Designing a minibinder against a response regulator receiver protein from Nitratidesulfovibrio

A leucine on one of the target's helices offers its greasy side chain to an incoming partner, at the heart of the site considered here. The target is a response regulator receiver protein from Nitratidesulfovibrio, and the binder is a helical protein of 76 residues. All the structures and effects described come from computer prediction of the interface, and none has been measured.

Target sequence: MRALIVEDDALSARVLHLTLNTHFDTVCTDDAERSFSAYMQALDGDAPFDVVLLDLMLPGESGLTVLERIRTVETERGLTRVPVLVTTAVTDINIALRAFEQGHIAAYLVKPLDFDRLLAELRTLGLIQAA

Starting binder sequence: SLEELRRYERELEELERRARAAGAEEVEDVVRALRRKVRRSERWVRDLGIESLAKYIQIRNIIRVATAALERAERQ

This is the structural model for those sequences.
Amino acid sequence: MRALIVEDDALSARVLHLTLNTHFDTVCTDDAERSFSAYMQALDGDAPFDVVLLDLMLPGESGLTVLERIRTVETERGLTRVPVLVTTAVTDINIALRAFEQGHIAAYLVKPLDFDRLLAELRTLGLIQAA
Amino acid sequence: SLEELRRYERELEELERRARAAGAEEVEDVVRALRRKVRRSERWVRDLGIESLAKYIQIRNIIRVATAALERAERQ
């Protein structure tokens, strides 16, 4: 199983890696362009990600842009939507609603992260085994 | 409080020592980065009186992740 971690804070990215690396091969990216490039490289290399962890607060642009680009590619190529979990400090209800309704995200997890809850969400999605 | 940050610093010092002894480089890197964050937070509280509950929760949650990862490494 492969996970894309989109997170610009180095400590946060490494903690997410430590949390997930017993279940996933992780790739960490720290901006919107690198994140979309990593998504496309995996897709074009026949090793697509099984889950994306996405922070909306990225340098230079919103992580919602990355999400929208991924969903566009999925629609254009007739692909099943990759599960996206948002992991962010952003608490604006309108942003969260847009992410759910337009971005079809699986979860919206507000920082500071509860890593046990993150693992529980992944288990509910069938991406990791029941404890 | 400054007392909580000092407790976290002591705990992280021990975790760093254990991670180094176990050769758990990824855990050691996380612990060192978190120690820098704790020391910065201590200066902010001491010098400016700025405290954040969210930051204490973040530190505690990361300590839990680092501890679990370290225990796995020590069993190998």

That leucine is the target's L18. It shares a helix with L11, R14, V15, H17, T19 and N21, and T22 lies in the loop just beyond. The other side of the site consists of a loop carrying P112, L113 and D114, followed by F115 and D116 in another helix.

The binder meets this surface with its second and third helices. From the second, E26 hydrogen bonds to the target's H17, V27 rests on L18, and V30 lies against R14 and L18. From the third, A54 and I57 cover the target's P112, I62 meets L11 and V15, V65 spans V15, L18 and F115, A69 sits on L18, and R72 leans on T22. The binder's N61 hydrogen bonds to the target backbone at L113 while lying against F115, and its R64 forms a salt bridge with D116. Each round makes one or two changes to the template, meaning the best design so far, and is compared with it.

Round 1 makes E26A/A54G, and predicted affinity is lower. Alanine at binder position 26 cannot hydrogen bond to the target's H17 and only grazes L18. Glycine at 54 gives up the methyl group that lay on the target's P112, and it is also a poor helix former. The binder's R36 now comes near the target's R14, a meeting of like charges. Any of these could contribute, and this round cannot separate the two changes. The starting design remains the template.

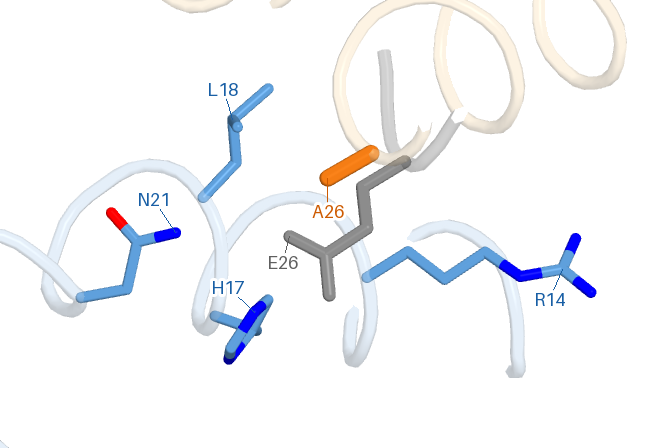
The E26A change near the target's R14, H17, L18 and N21, with the old side chain in gray, the new one in orange and target residues in blue. Throughout, dashed lines are the polar contacts of just the one model drawn; only those that persist from model to model count as bonds in the text.

Round 2 tries N61M, which is predicted to diminish binding greatly. Methionine still lies against the target's F115, as the binder's asparagine did, but it has no amide with which to hydrogen bond to the backbone of L113. The likely lesson is that covering F115 is only part of this position's job. A backbone polar group covered by a binder needs a partner to replace the water it loses, and asparagine supplies one. N61 stays.

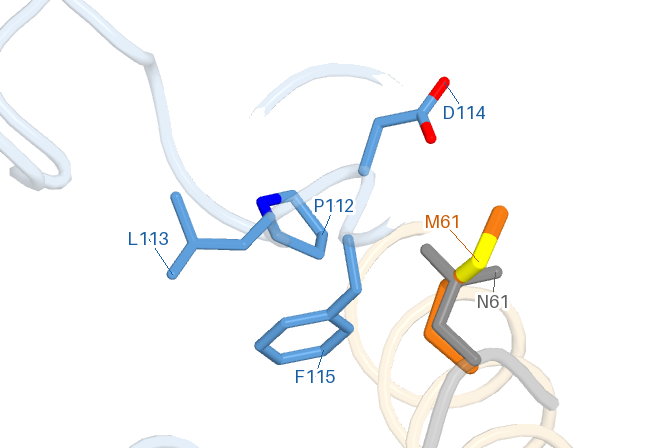
The N61M change beside the target's P112, L113, D114 and F115.

In round 3, D29Q/N61V is predicted to be very harmful. The variant cannot be placed on the target with confidence, so there are no new contacts to read. In the template, the binder's D29 only brushes the target's R14, whereas N61 holds the hydrogen bond to L113. Valine, like methionine, cannot make that bond, which would fit the previous round, but the loss of the charge at 29 may also matter. Neither change is kept.

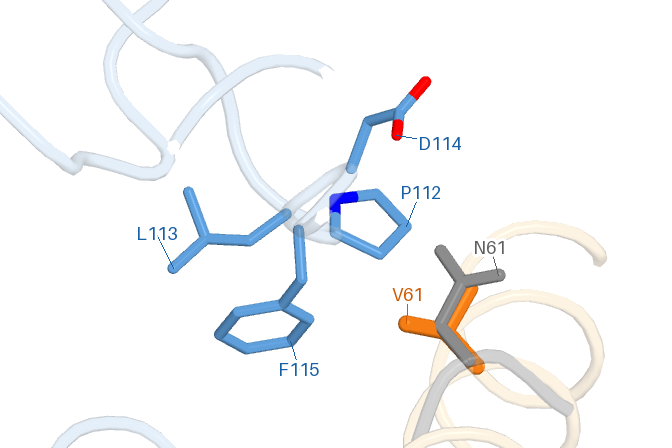
The N61V change with the target's P112, L113, D114 and F115.

Round 4 tests E26S alone, and the change is predicted to destabilize the complex. The binder's serine loses the hydrogen bond to the target's H17 and keeps just a glancing touch on L18, much as alanine did. Serine can form hydrogen bonds, but it is probably too short to reach the histidine from this helix. Both replacements suggest that the position needs length as well as polarity, and the template keeps its glutamate.

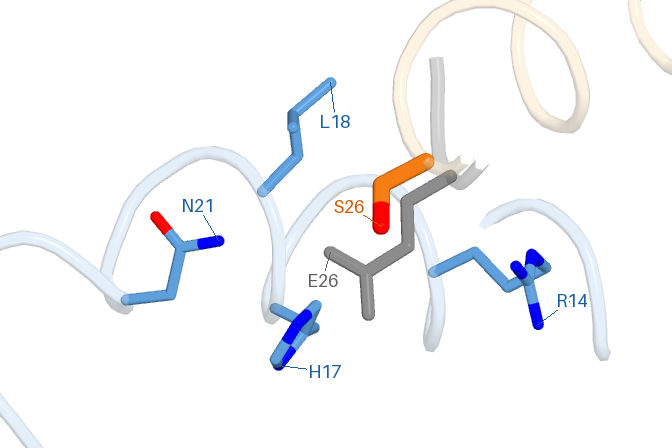
The E26S change next to the target's R14, H17, L18 and N21.

With V30I/V65W in round 5, predicted affinity is lower. The binder's W65 retains the valine's contacts with the target's V15, L18 and F115 and adds a hydrogen bond to T19, while I30 stays on R14 but trades L18 for V15. The whole binder shifts, however. Its A33 and L34 arrive on the target's L11, and E26 settles on L18 and gives up its bond to H17. The binder's V27 leaves L18, and A54 leaves P112. The added bulk seems to be accommodated by moving the binder, at a cost that the new contacts do not repay. Which change is responsible is unresolved, and both are dropped.

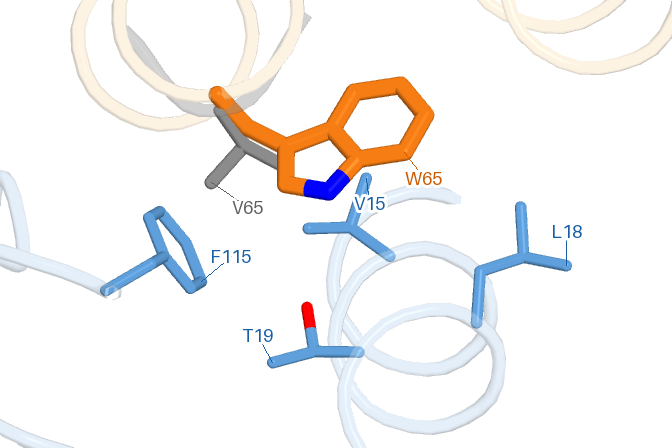
The V65W change among the target's V15, L18, T19 and F115, with the old binder laid onto the new pose.

Round 6 brings Q58S/R64M, a pair predicted to destabilize the complex severely. The model offers no reliable placement for this variant. In the template, the binder's Q58 sits at the fringe of the target's S12 and P112, and R64 pairs with D116. Methionine keeps much of arginine's length without its charge, so the missing salt bridge is a natural suspect, although the serine may share the blame. The template is unchanged.

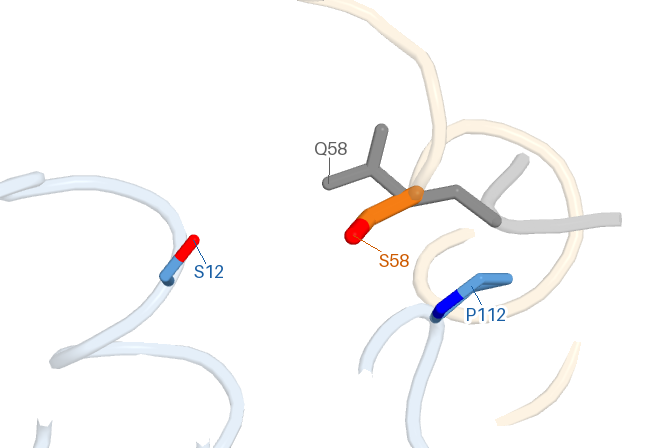
The Q58S change near the target's S12 and P112.

Round 7 makes I57V, which is predicted to be harmless, with no clear gain either. Valine is a carbon shorter than the binder's isoleucine and still rests on the target's P112. A branched hydrophobic side chain of either length appears sufficient to cover the proline ring. The template retains I57.

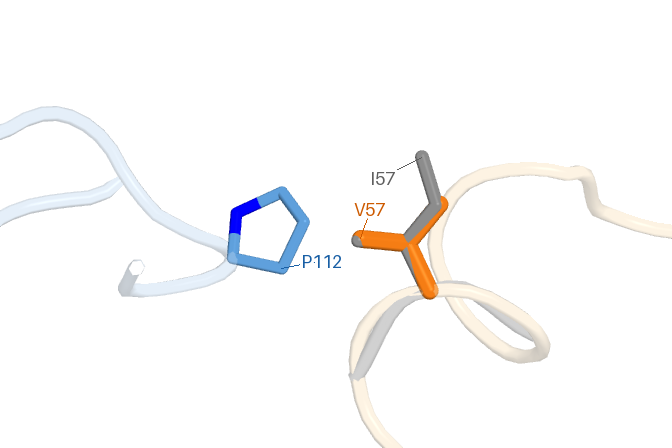
The I57V change against the target's P112.

For V30Y, in round 8, predicted affinity is far lower. The binder's valine fits against the target's R14 and L18, whereas the tyrosine variant has no dependable binding pose. A large, rigid ring probably cannot fit the space a valine occupies between these helices, though without a trustworthy structure that remains an inference. V30 is kept.

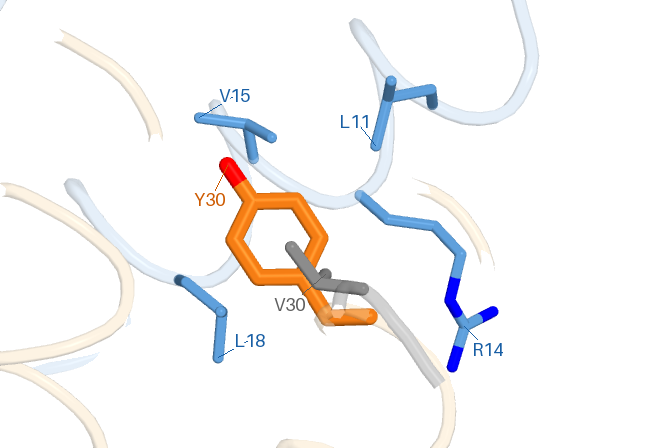
The V30Y change with the target's L11, R14, V15 and L18, the variant being laid onto the earlier design's pose.

Round 9 tries I62V, and it is predicted to diminish binding sharply. The binder's isoleucine reaches both L11 and V15 on the target, but valine reaches only V15. A new hydrogen bond from the binder's E26 to the target's N21 does not make up the difference. This is the same loss of one carbon that position 57 tolerates. The distinction seems to be that the shorter side chain keeps its partner there and loses one here, leaving L11 less well covered. The isoleucine stays.

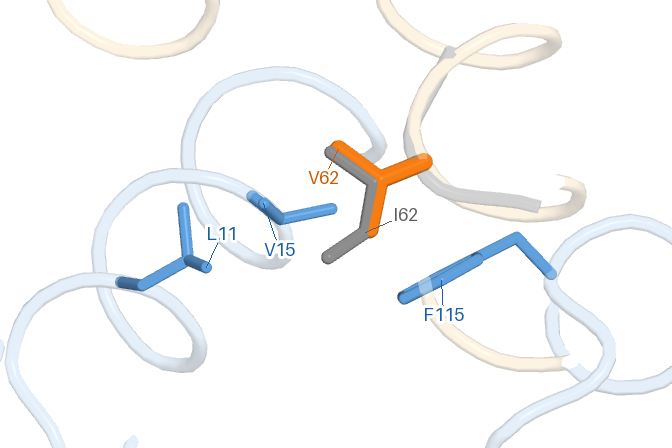
The I62V change beside the target's L11, V15 and F115.

Round 10 combines D29Q/K37A, and the pair is predicted to be very harmful. At binder position 29, glutamine skims the target's R14 just as aspartate did. At 37, alanine loses the lysine's faint touch on the target's L11. Such small differences in contact do not explain so large an effect. Removing a negative charge near R14 might matter, and D29Q is also present in round 3, but it is accompanied by another change both times. Neither substitution goes forward.

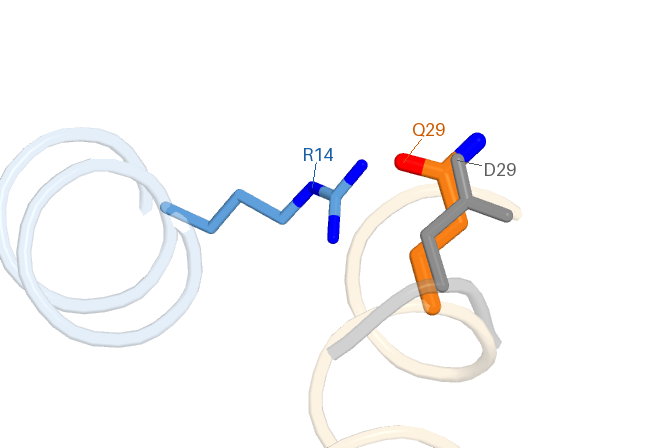
The D29Q change near the target's R14.

In round 11, V30L is predicted to destabilize the complex. The binder's leucine keeps contact with the target's L18 and exchanges R14 for V15. Nearby, the binder's L34 and K37 come to rest on the target's L11, but its V65 and A69 both lose L18. The larger side chain seems to improve the second helix's contact at the expense of the third's. Together with the isoleucine and tyrosine variants, this suggests that position 30 has little room for more than valine, which remains in the template.

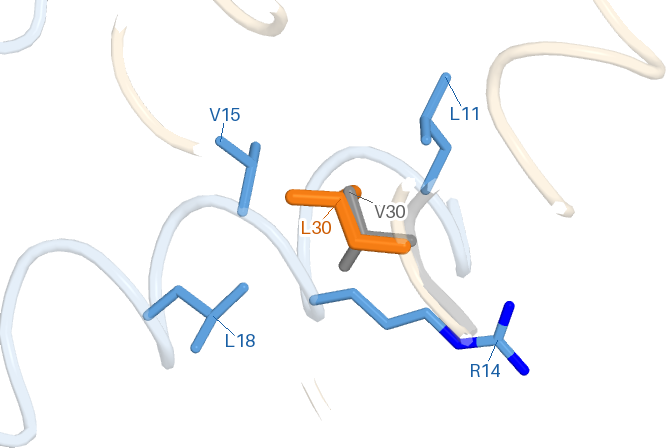
The V30L change among the target's L11, R14, V15 and L18.

Round 12 makes A69N, and predicted affinity is much lower. The binder's alanine lies directly on the target's L18, and with asparagine there the model no longer settles on a credible complex. A larger, polar group pressed against a leucine would find little to hydrogen bond with, and asparagine is also less comfortable in a helix. Either could explain the result, and A69 is retained.

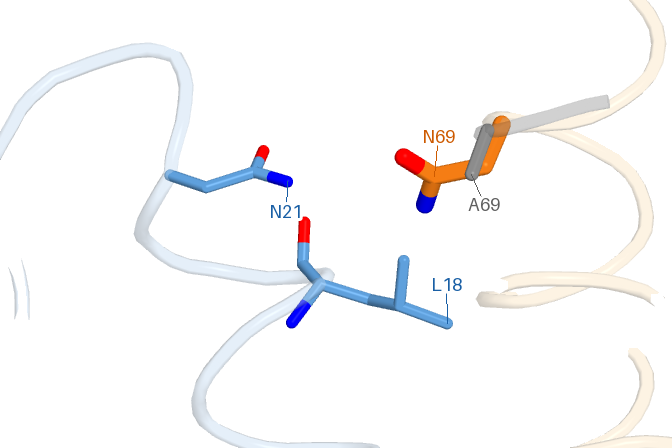
The A69N change next to the target's L18 and N21.

Round 13 tries E4Q, which is predicted to boost binding. Position 4 is in the binder's first helix, and neither glutamate nor glutamine makes a lasting contact with the target. The contacts therefore offer no explanation. Removing a negative charge could act indirectly, through the binder's overall charge or its own fold, but that is conjecture. The E4Q design becomes the template.

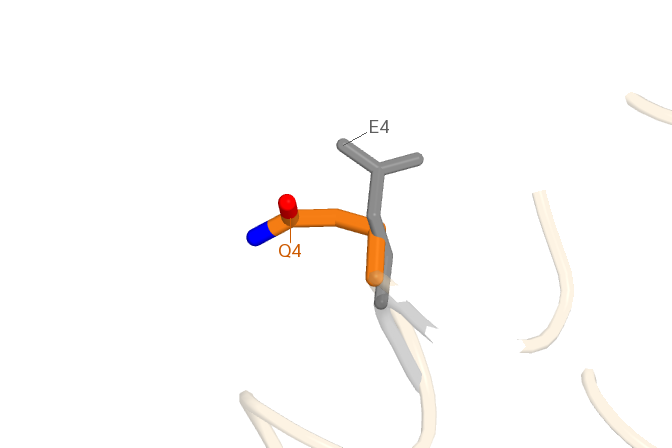
The E4Q change, with no target residue close enough to be drawn.

With W44R/Q58E in round 14, predicted affinity is higher. Position 44, in the binder's second helix, stays clear of the target as either tryptophan or arginine. At binder position 58, glutamate keeps the glutamine's light touch on the target's P112 and loses the one on S12. Neither residue gains a contact that would account for the improvement, and the credit cannot be divided between them. Both changes join E4Q in the template.

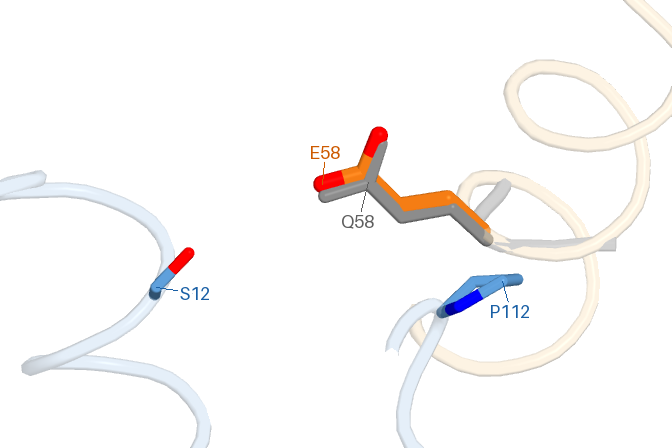
The Q58E change near the target's S12 and P112.

Round 15 tests K37E, and predicted affinity is essentially unchanged. The binder's lysine only grazed the target's L11, and glutamate makes no persistent contact. Since even a charge reversal is tolerated, the lysine appears to contribute little. This casts some further suspicion on D29Q in round 10, although both the template and the replacement at 37 differ here. The template keeps K37.

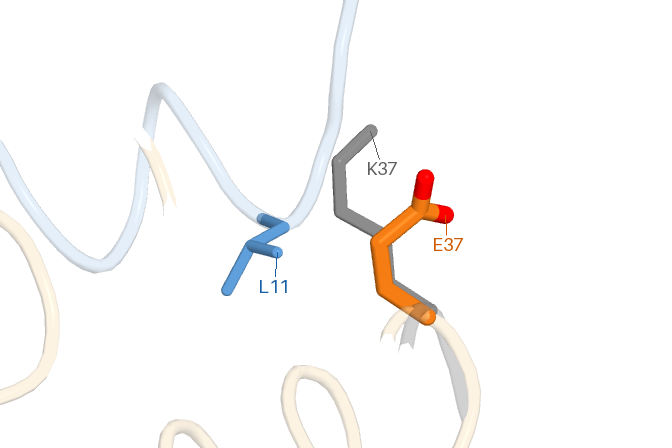
The K37E change beside the target's L11.

Round 16 pairs E58M/R72Q, which is predicted to diminish binding drastically. No convincing pose emerges for the variant. In the current template, the binder's R72 lies on the target's T22 and also hydrogen bonds to the backbone of L18, while E58 just brushes P112. Glutamine is shorter and uncharged, and may be unable to do the arginine's work at the end of the target helix. The methionine at 58 could also contribute, so the case for R72 is only suggestive. Both changes are discarded.

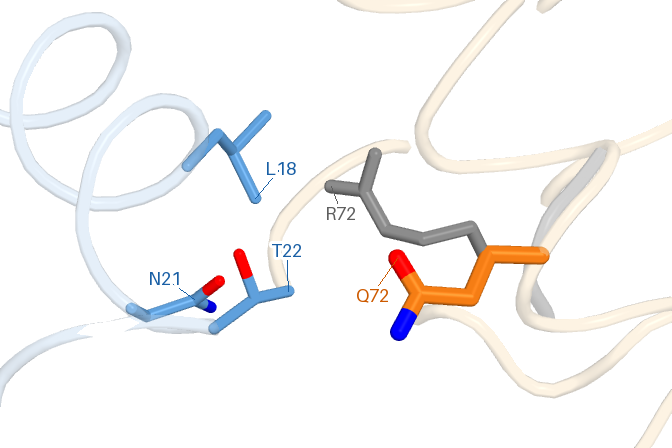
The R72Q change with the target's L18, N21 and T22, the variant being laid onto the earlier design's pose.

In round 17, V27T is predicted to be harmful. Threonine has nearly the shape of the binder's valine, with a hydroxyl in place of one methyl, yet a solid contact with the target's L18 fades to a marginal one. As with A69N, the inference is that this leucine is best met by nonpolar side chains. V27 stays.

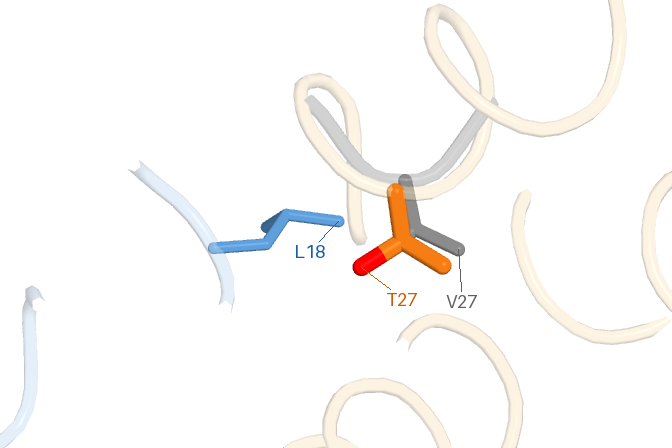
The V27T change against the target's L18.

Round 18 makes E11Q, and it is predicted to be neutral. This position in the binder's first helix has no regular contact with the target before or after. The chemistry is the same as in E4Q, so removing a negative charge from that helix is evidently no general recipe for higher predicted affinity. The template is left as it is.

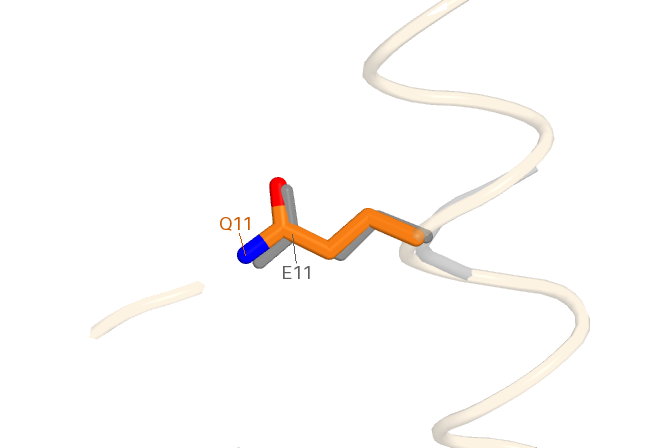
The E11Q change, which has no target residue near enough to be drawn.

Round 19 tries A66I, leaving predicted affinity about where it was. Neither side chain at this position in the binder's third helix keeps up a contact with the target. There is some rearrangement elsewhere, as the binder's K37 settles on the target's L11 while V27 and A69 lose L18. That this costs so little is a caution against reading too much into any single modelled contact. The change is not adopted.

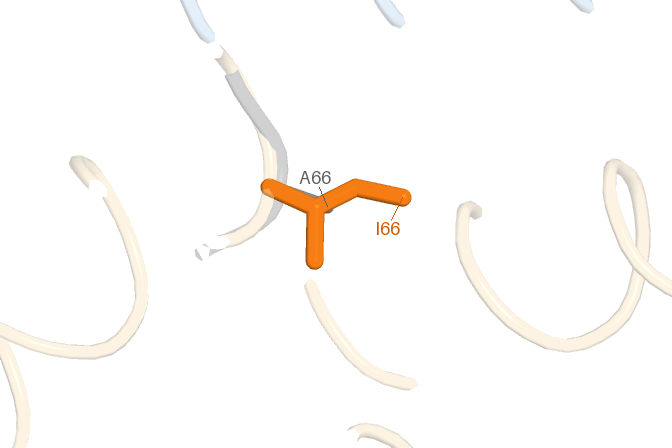
The A66I change, with no target residue lying close enough to be drawn.

The best design overall is the template established in round 14, which differs from the start by E4Q/W44R/Q58E.

Final binder sequence: SLEQLRRYERELEELERRARAAGAEEVEDVVRALRRKVRRSERRVRDLGIESLAKYIEIRNIIRVATAALERAERQ

Its predicted affinity is higher than the starting design's, and its interface is modelled with confidence. The original contacts persist, with the binder's V30 also reaching the target's V15 and its R72 hydrogen bonding to the backbone of L18. The binder's R36 lies near the target's R14, so that proximity of like charges, first seen in round 1, appears tolerable.

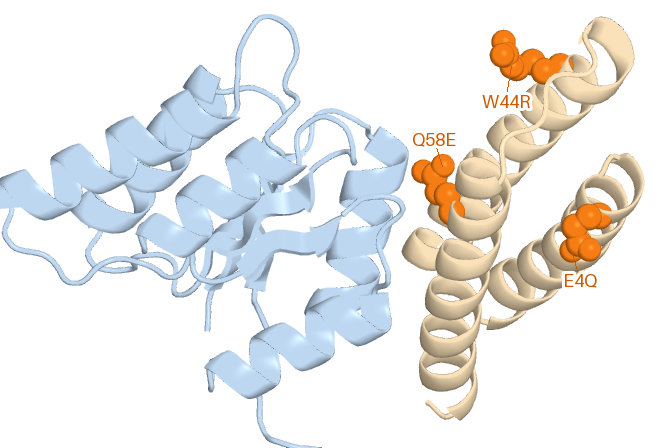
The whole final complex, with the target in pale blue, the binder in pale orange and the side chains that differ from the start as orange spheres.

What the predictions favor for this target is a closely fitted hydrophobic center with well-placed polar groups around it. The target's L18, V15 and F115 are best met by compact nonpolar side chains, here the binder's V27, V30, V65 and A69. Binder position 62 needs the reach of isoleucine to cover the target's L11, whereas either isoleucine or valine at 57 serves for P112. Among the polar contacts, the clearest preferences are for asparagine at binder position 61, bonding to the backbone of L113, and glutamate at 26, long enough to reach H17. The binder's R64, opposite D116, and R72, by L18 and T22, look worth keeping, as does D29 near R14, though each is changed only in combination.

The predictions argue against adding bulk at binder position 30, putting polar side chains at 27 or 69, shortening 26 or 62, and making 61 purely hydrophobic. The predicted gains come from positions with little or no target contact and remain unexplained, so they support preserving the central fit while exploring the rest of the binder's surface.